Student: The target is a putative transcriptional regulator from Burkholderiales.

Target sequence: MNKRNLFSEMMEGFDALQAEREGKLTLKRTSLEHRPMPRLSAEEVANIRRKLNVSQQVFARQLRIEARTIANWEQGISRPNAQASILLKLVECYPELLDKIGKL

Starting binder: HSDLIREFKKAFIDLFKKIKNGKASEEDFKLLGKKLKKVQDYSPELAYYLLELTVEAIPEISSSDSEVILFLARMIYDFGINQ

Tutor: Every structure and effect we discuss comes from a computer prediction, not a measurement.

Student: What does the first step, A73M in the binder's fourth helix, do?

Tutor: The modelled interface improves. Alanine touches the target's L97 and I101, while methionine also reaches L87, L90, V91 and Y94. Its long, flexible side chain probably fills hydrophobic space that alanine leaves empty. This design becomes the template, the basis for further edits.

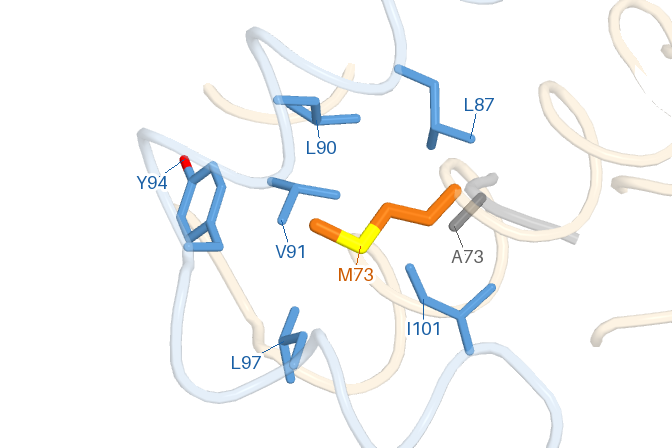
A73M with target L87, L90, V91, Y94, L97 and I101, showing the old side chain in gray, the new in orange and the target's residues in blue. These views use one predicted model apiece and draw its polar contacts as dashes; the description keeps to bonds found in a majority of the models.

Student: What about P59L in helix 3 with I76A in helix 4?

Tutor: Predicted binding is much worse, and no reliable complex emerges. In the template, P59 grazes the target's Y94 and I76 rests against its L87. Alanine may remove useful packing, but either edit could be responsible.

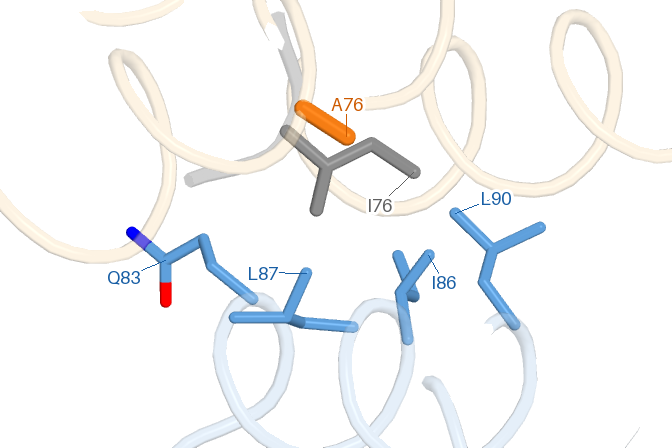
I76A with target Q83, I86, L87 and L90.

Student: And E26W in helix 2 with L50F in helix 3?

Tutor: The modelled interface deteriorates sharply. E26 only brushes the target's L104, whereas L50 lies against its F14. Both replacements add bulk, but without a dependable structure neither can be singled out.

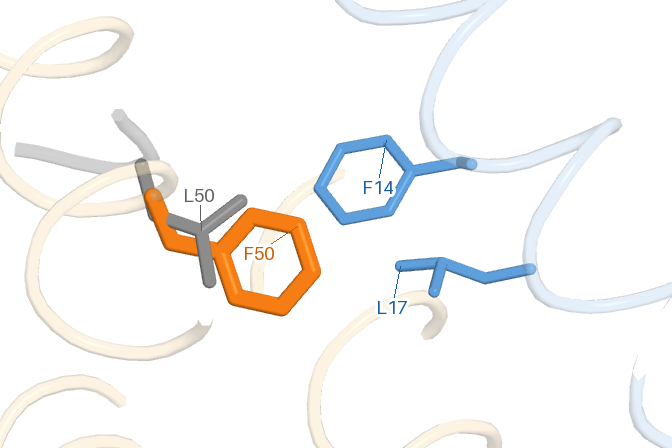
L50F with target F14 and L17.

Student: How does L72T fare in helix 4?

Tutor: It is predicted to bind far more weakly. Leucine sits against the target's L90, which the shorter, more polar threonine hardly reaches. The binder's S64 also loses its hydrogen bond to target Y94. Nonpolar reach seems important here.

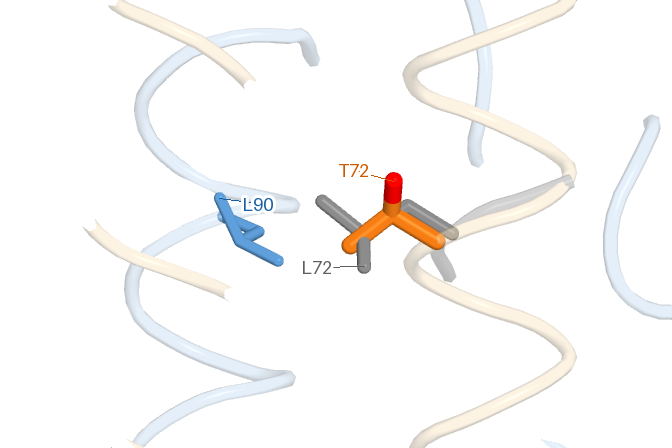
L72T with target L90.

Student: Suppose we combine F12M in helix 1 with L50A.

Tutor: That is predicted to destabilize the complex greatly, leaving its arrangement uncertain. F12 covers the target's F7, M10 and M11, next to where L50 meets its F14. Both edits take bulk from this hydrophobic patch, though their shares are unknown.

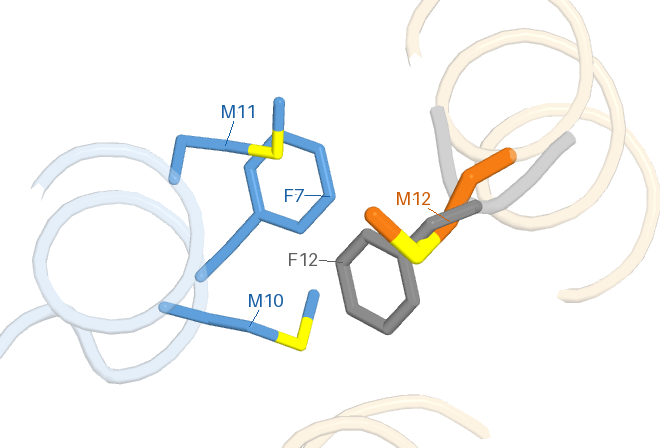
F12M with target F7, M10 and M11.

Student: What happens with L51Y in helix 3 and F79L in helix 4?

Tutor: Binding is predicted to be much worse, with no trustworthy placement of the binder. L51 contacts the target's Q83 and I86, and F79 meets that same Q83. Tyrosine might crowd the site, but the pair cannot establish that.

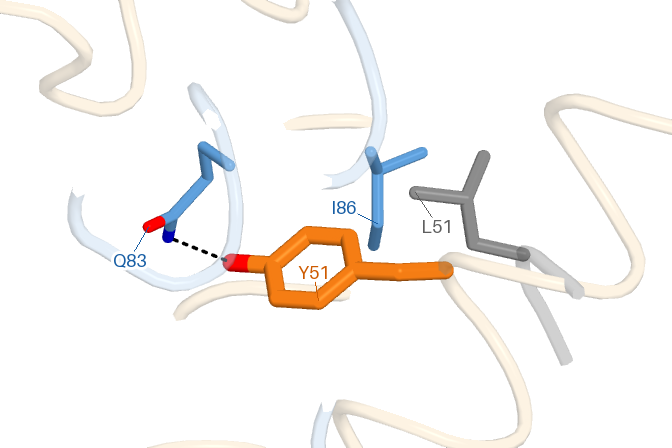
L51Y with target Q83 and I86.

Student: And Y48D with P59V, both in helix 3?

Tutor: This design is predicted to bind more tightly. Aspartate keeps tyrosine's contacts with the target's M37 and A82 and adds a hydrogen bond to its Q83. V59 only skims target L90 and Y94, and the hydrogen bond to Y94 shifts from the binder's S64 to its S63 backbone. Either edit could supply the gain, and both enter the template.

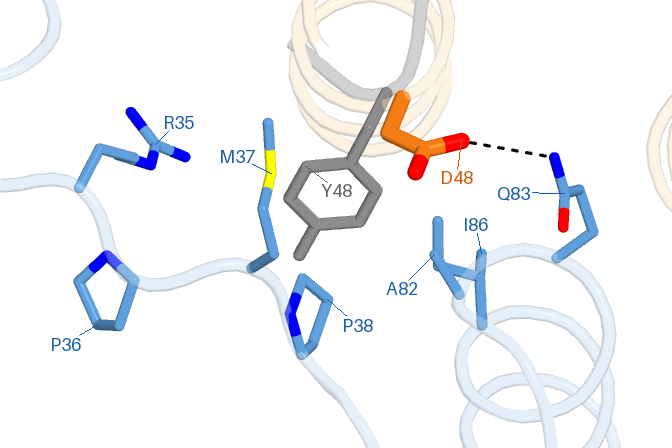
Y48D with target R35, M37, A82, Q83 and I86.

Student: What does S2K do at the start of helix 1?

Tutor: Predicted binding is about the same. Serine grazes the target's Q18, while lysine forms a salt bridge with its E22. Exposed charge pairs often gain little because water competes for them, which may apply here. The template keeps serine.

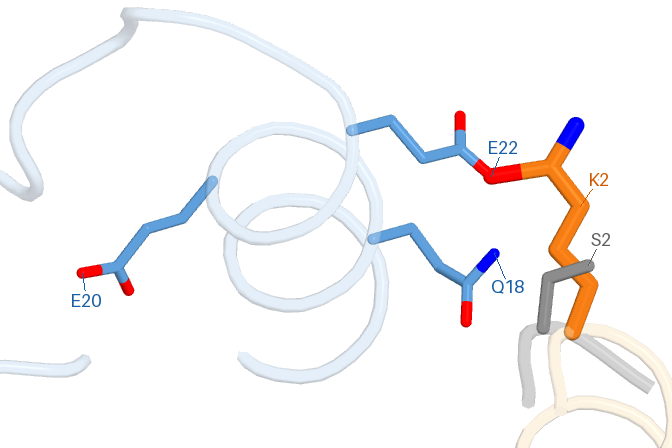
S2K with target Q18, E20 and E22.

Student: What about I81V and Q83N in the binder's tail?

Tutor: The modelled interface holds steady. Valine retains isoleucine's contacts with the target's I65 and A84 and adds its Q83 and L87. The binder's residue 83 goes from no consistent contact to brushing target N81. These conservative edits seem tolerated, but are not kept.

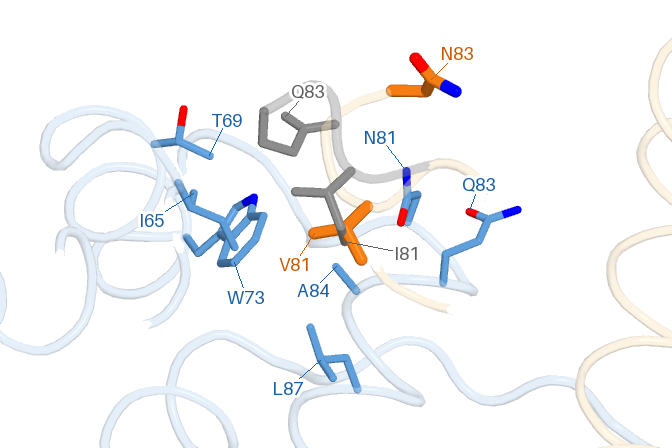
I81V and Q83N with target I65, N81, Q83, A84 and L87.

Student: And R6Q with I13V in helix 1?

Tutor: There is little change in predicted binding, so the template stands. Arginine and glutamine both just skim the target's Q18. Valine loosens isoleucine's contact with target M11, suggesting that this contact has some slack.

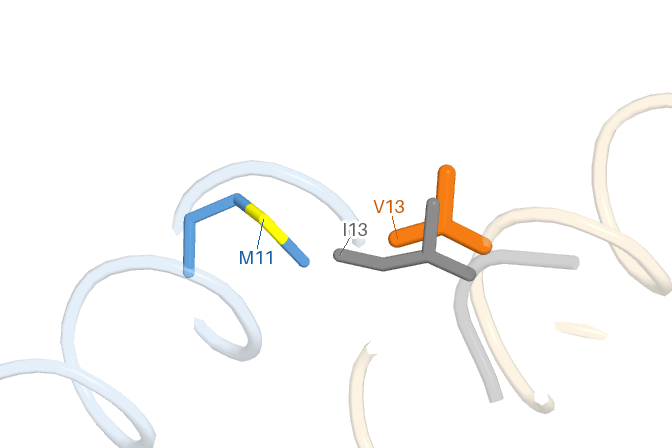
I13V with target M11.

Student: How does L51D fare?

Tutor: It is predicted to destabilize the complex severely, and no convincing structure results. Leucine lies against the target's Q83 and I86. Aspartate would shorten that nonpolar surface and put a charge beside I86, probably at a high cost in shedding water.

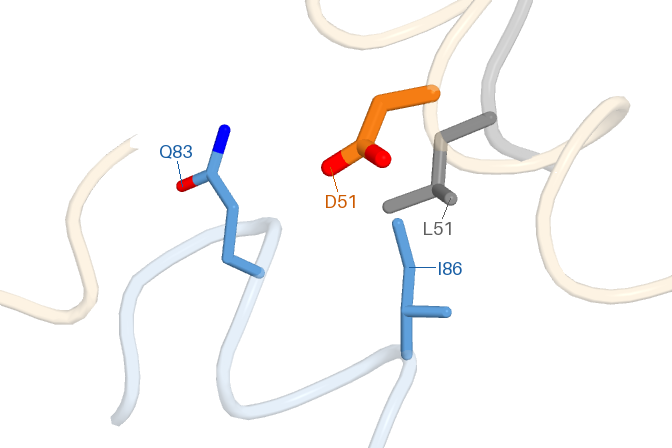
L51D with target Q83 and I86.

Student: What does E56K do in helix 3?

Tutor: Predicted binding becomes far weaker. Glutamate lightly touches the target's L6 and R35, whereas lysine settles against L6 alone. Elsewhere, the binder's E52 loses target P38, and its L70 and R74 lose target I101. Repulsion between lysine and R35 is a plausible cause.

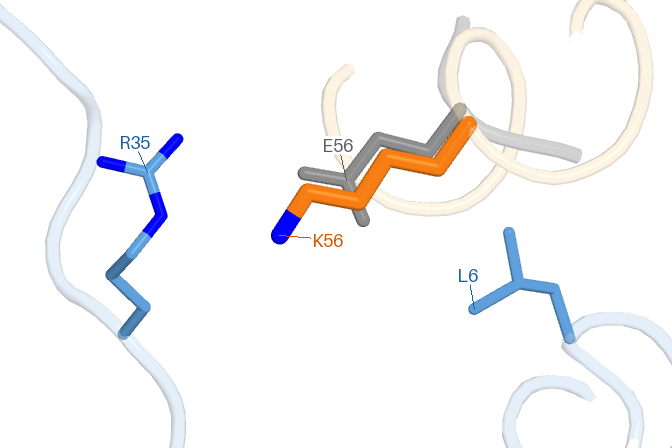
E56K with target L6 and R35.

Student: What if L50F is paired with T54M, also in helix 3?

Tutor: The modelled interface is about as good as before, and neither edit is kept. F50 retains the target's F14 and adds L17, while M54 presses on target M10, which threonine only grazes. So phenylalanine can fit here. That casts suspicion on E26W in the earlier pair, although the template and partner edit differ.

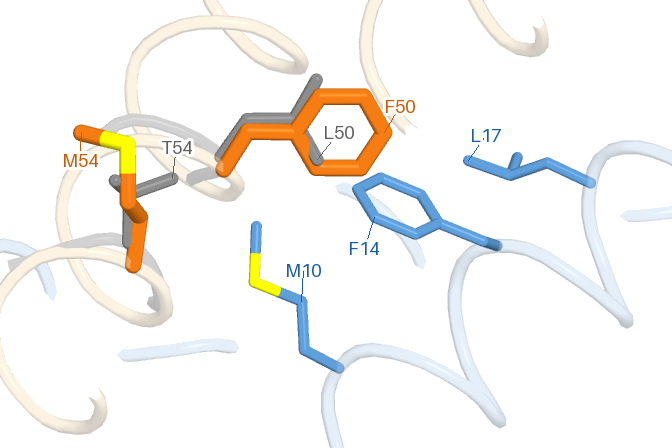
L50F and T54M with target M10, F14 and L17.

Student: And I5S in helix 1 with I76S?

Tutor: The design is predicted to bind much worse, with no dependable docking. In this template, I5 contacts the target's Q18 and I76 its Q83. Serine removes nonpolar bulk from both. Each step that shrinks I76 goes badly, but each includes another edit.

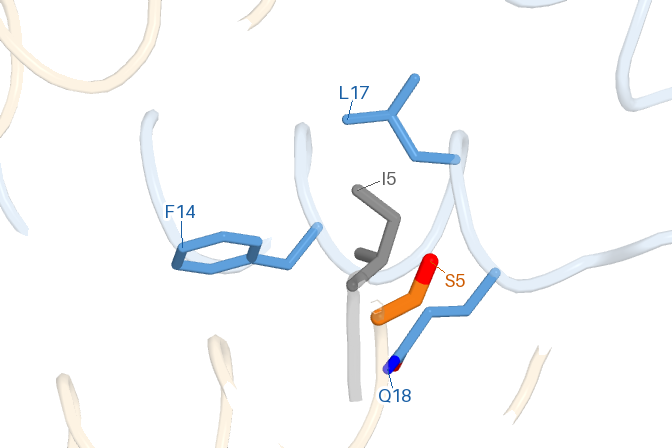
I5S, laid onto the earlier design's pose, with target F14, L17 and Q18.

Student: What about R6H?

Tutor: Predicted stability hardly moves. Arginine's faint contact with the target's Q18 disappears, and histidine finds no lasting partner. As with glutamine, the position appears to contribute little. The template is unchanged.

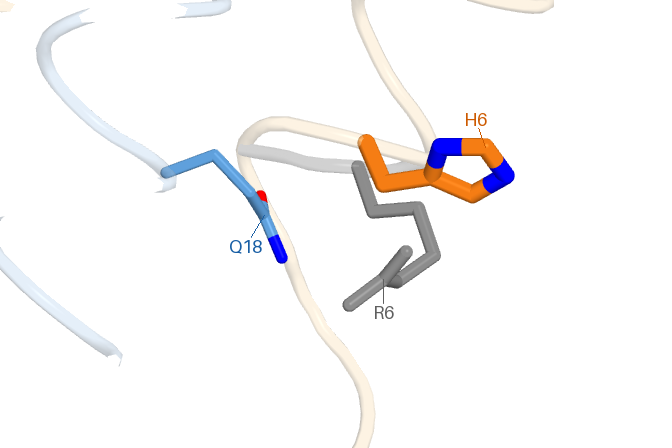
R6H with target Q18.

Student: And L51K with E60R, both in helix 3?

Tutor: The modelled interface deteriorates greatly, and the binder cannot be placed reliably. Lysine would bring charge to leucine's site beside the target's Q83 and I86. Arginine would put a positive charge where glutamate meets target K3. Either could hurt, though L51D already suggests that position 51 dislikes charge.

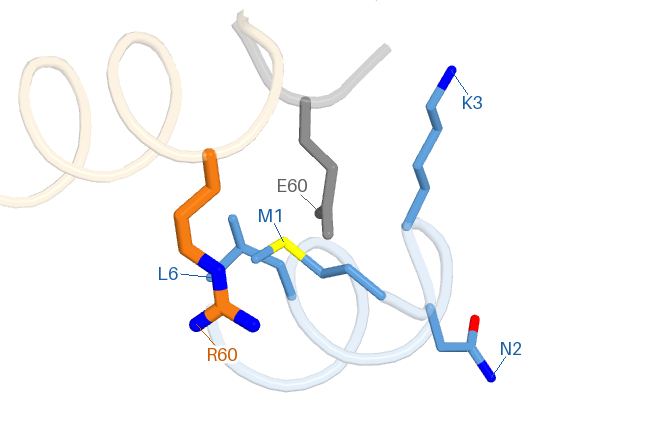
E60R, laid onto the earlier design's pose, with target M1, N2, K3 and L6.

Student: What does E60M do alone?

Tutor: The design is predicted to bind about equally well. Methionine keeps the contact with target K3 and adds L6, while the binder's E52 loses target P38. A negative charge seems unnecessary at position 60, but the template retains glutamate.

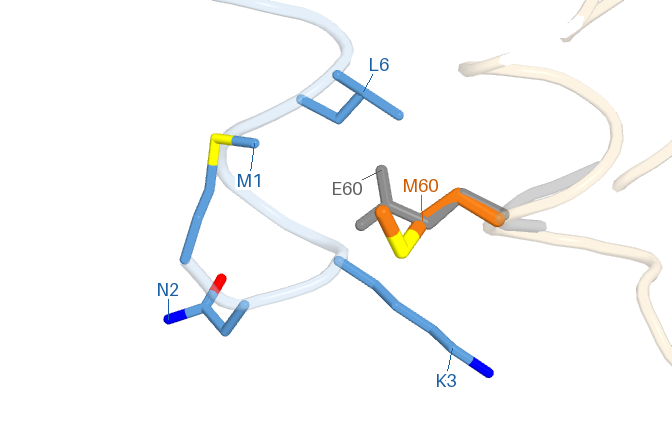
E60M with target M1, N2, K3 and L6.

Student: How about E52L in helix 3 with F79L?

Tutor: The pair is predicted to stabilize the complex. Glutamate touches the target's P38, while leucine also reaches its R35 and I86, plausibly suiting their nonpolar surfaces. L79 keeps the contact with target Q83, although the binder's D48 loses its hydrogen bond there. The credit cannot be divided, and both edits join the template. F79L's presence also points toward L51Y as the earlier problem.

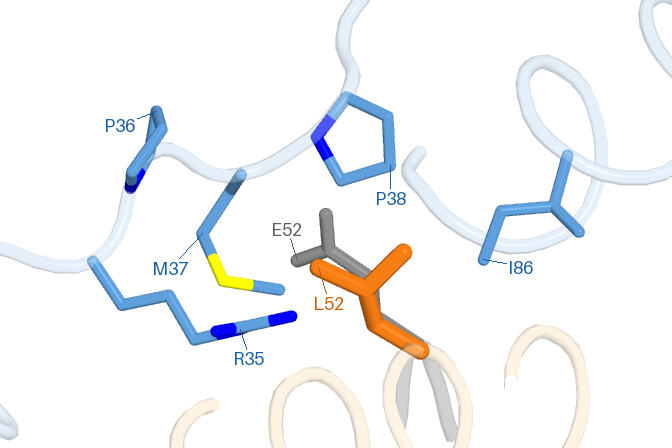
E52L with target R35, P36, M37, P38 and I86.

Student: And F12L with E56M?

Tutor: Predicted binding stays much the same, so neither is adopted. L12 holds the target's F7 and M10 but loses M11, which the binder's K9 picks up. M56 trades glutamate's salt bridge with target R35, present in this template, for contact with L6. Losing the negative charge thus seems more tolerable than reversing it.

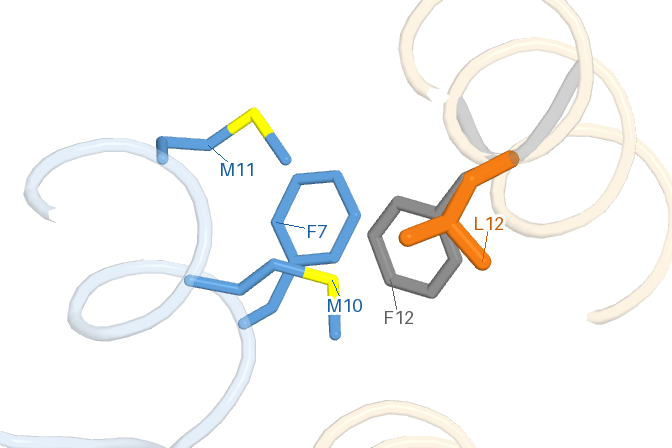
F12L with target F7, M10 and M11.

Student: Which design is best overall?

Tutor: The one carrying Y48D, E52L, P59V, A73M and F79L. It is predicted to bind far better than the start, with a confidently modelled interface.

Final binder: HSDLIREFKKAFIDLFKKIKNGKASEEDFKLLGKKLKKVQDYSPELADYLLLLTVEAIVEISSSDSEVILFLMRMIYDLGINQ

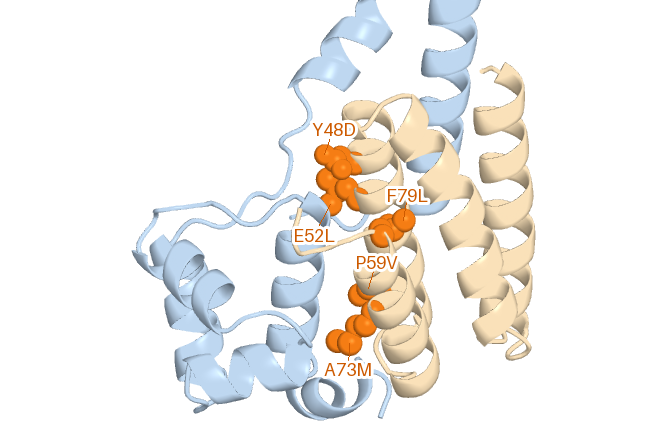
The final complex, with the target pale blue, the binder pale orange and side chains that differ from the start as orange spheres.

Student: What does this target want from a binder?

Tutor: The predictions favor broad hydrophobic coverage. The clearest evidence supports methionine at binder position 73, reaching the target's surface from L87 to I101, with leucines at 72 against target L90 and at 51 against target I86. Paired edits give weaker support for leucine at 52 and isoleucine at 76.

Against the target's F7, M10 and F14, they favor sizeable nonpolar side chains at binder positions 12 and 50, where leucine or phenylalanine can serve. D48, V59 and L79 are compatible with better predicted binding, though none is tested alone.

They disfavor charge at binder position 51, and probably tyrosine too, along with a small polar residue at 72 and lysine at 56 near the target's R35. Extra contacts at the rim, from binder position 2 or 60, bring no clear predicted gain.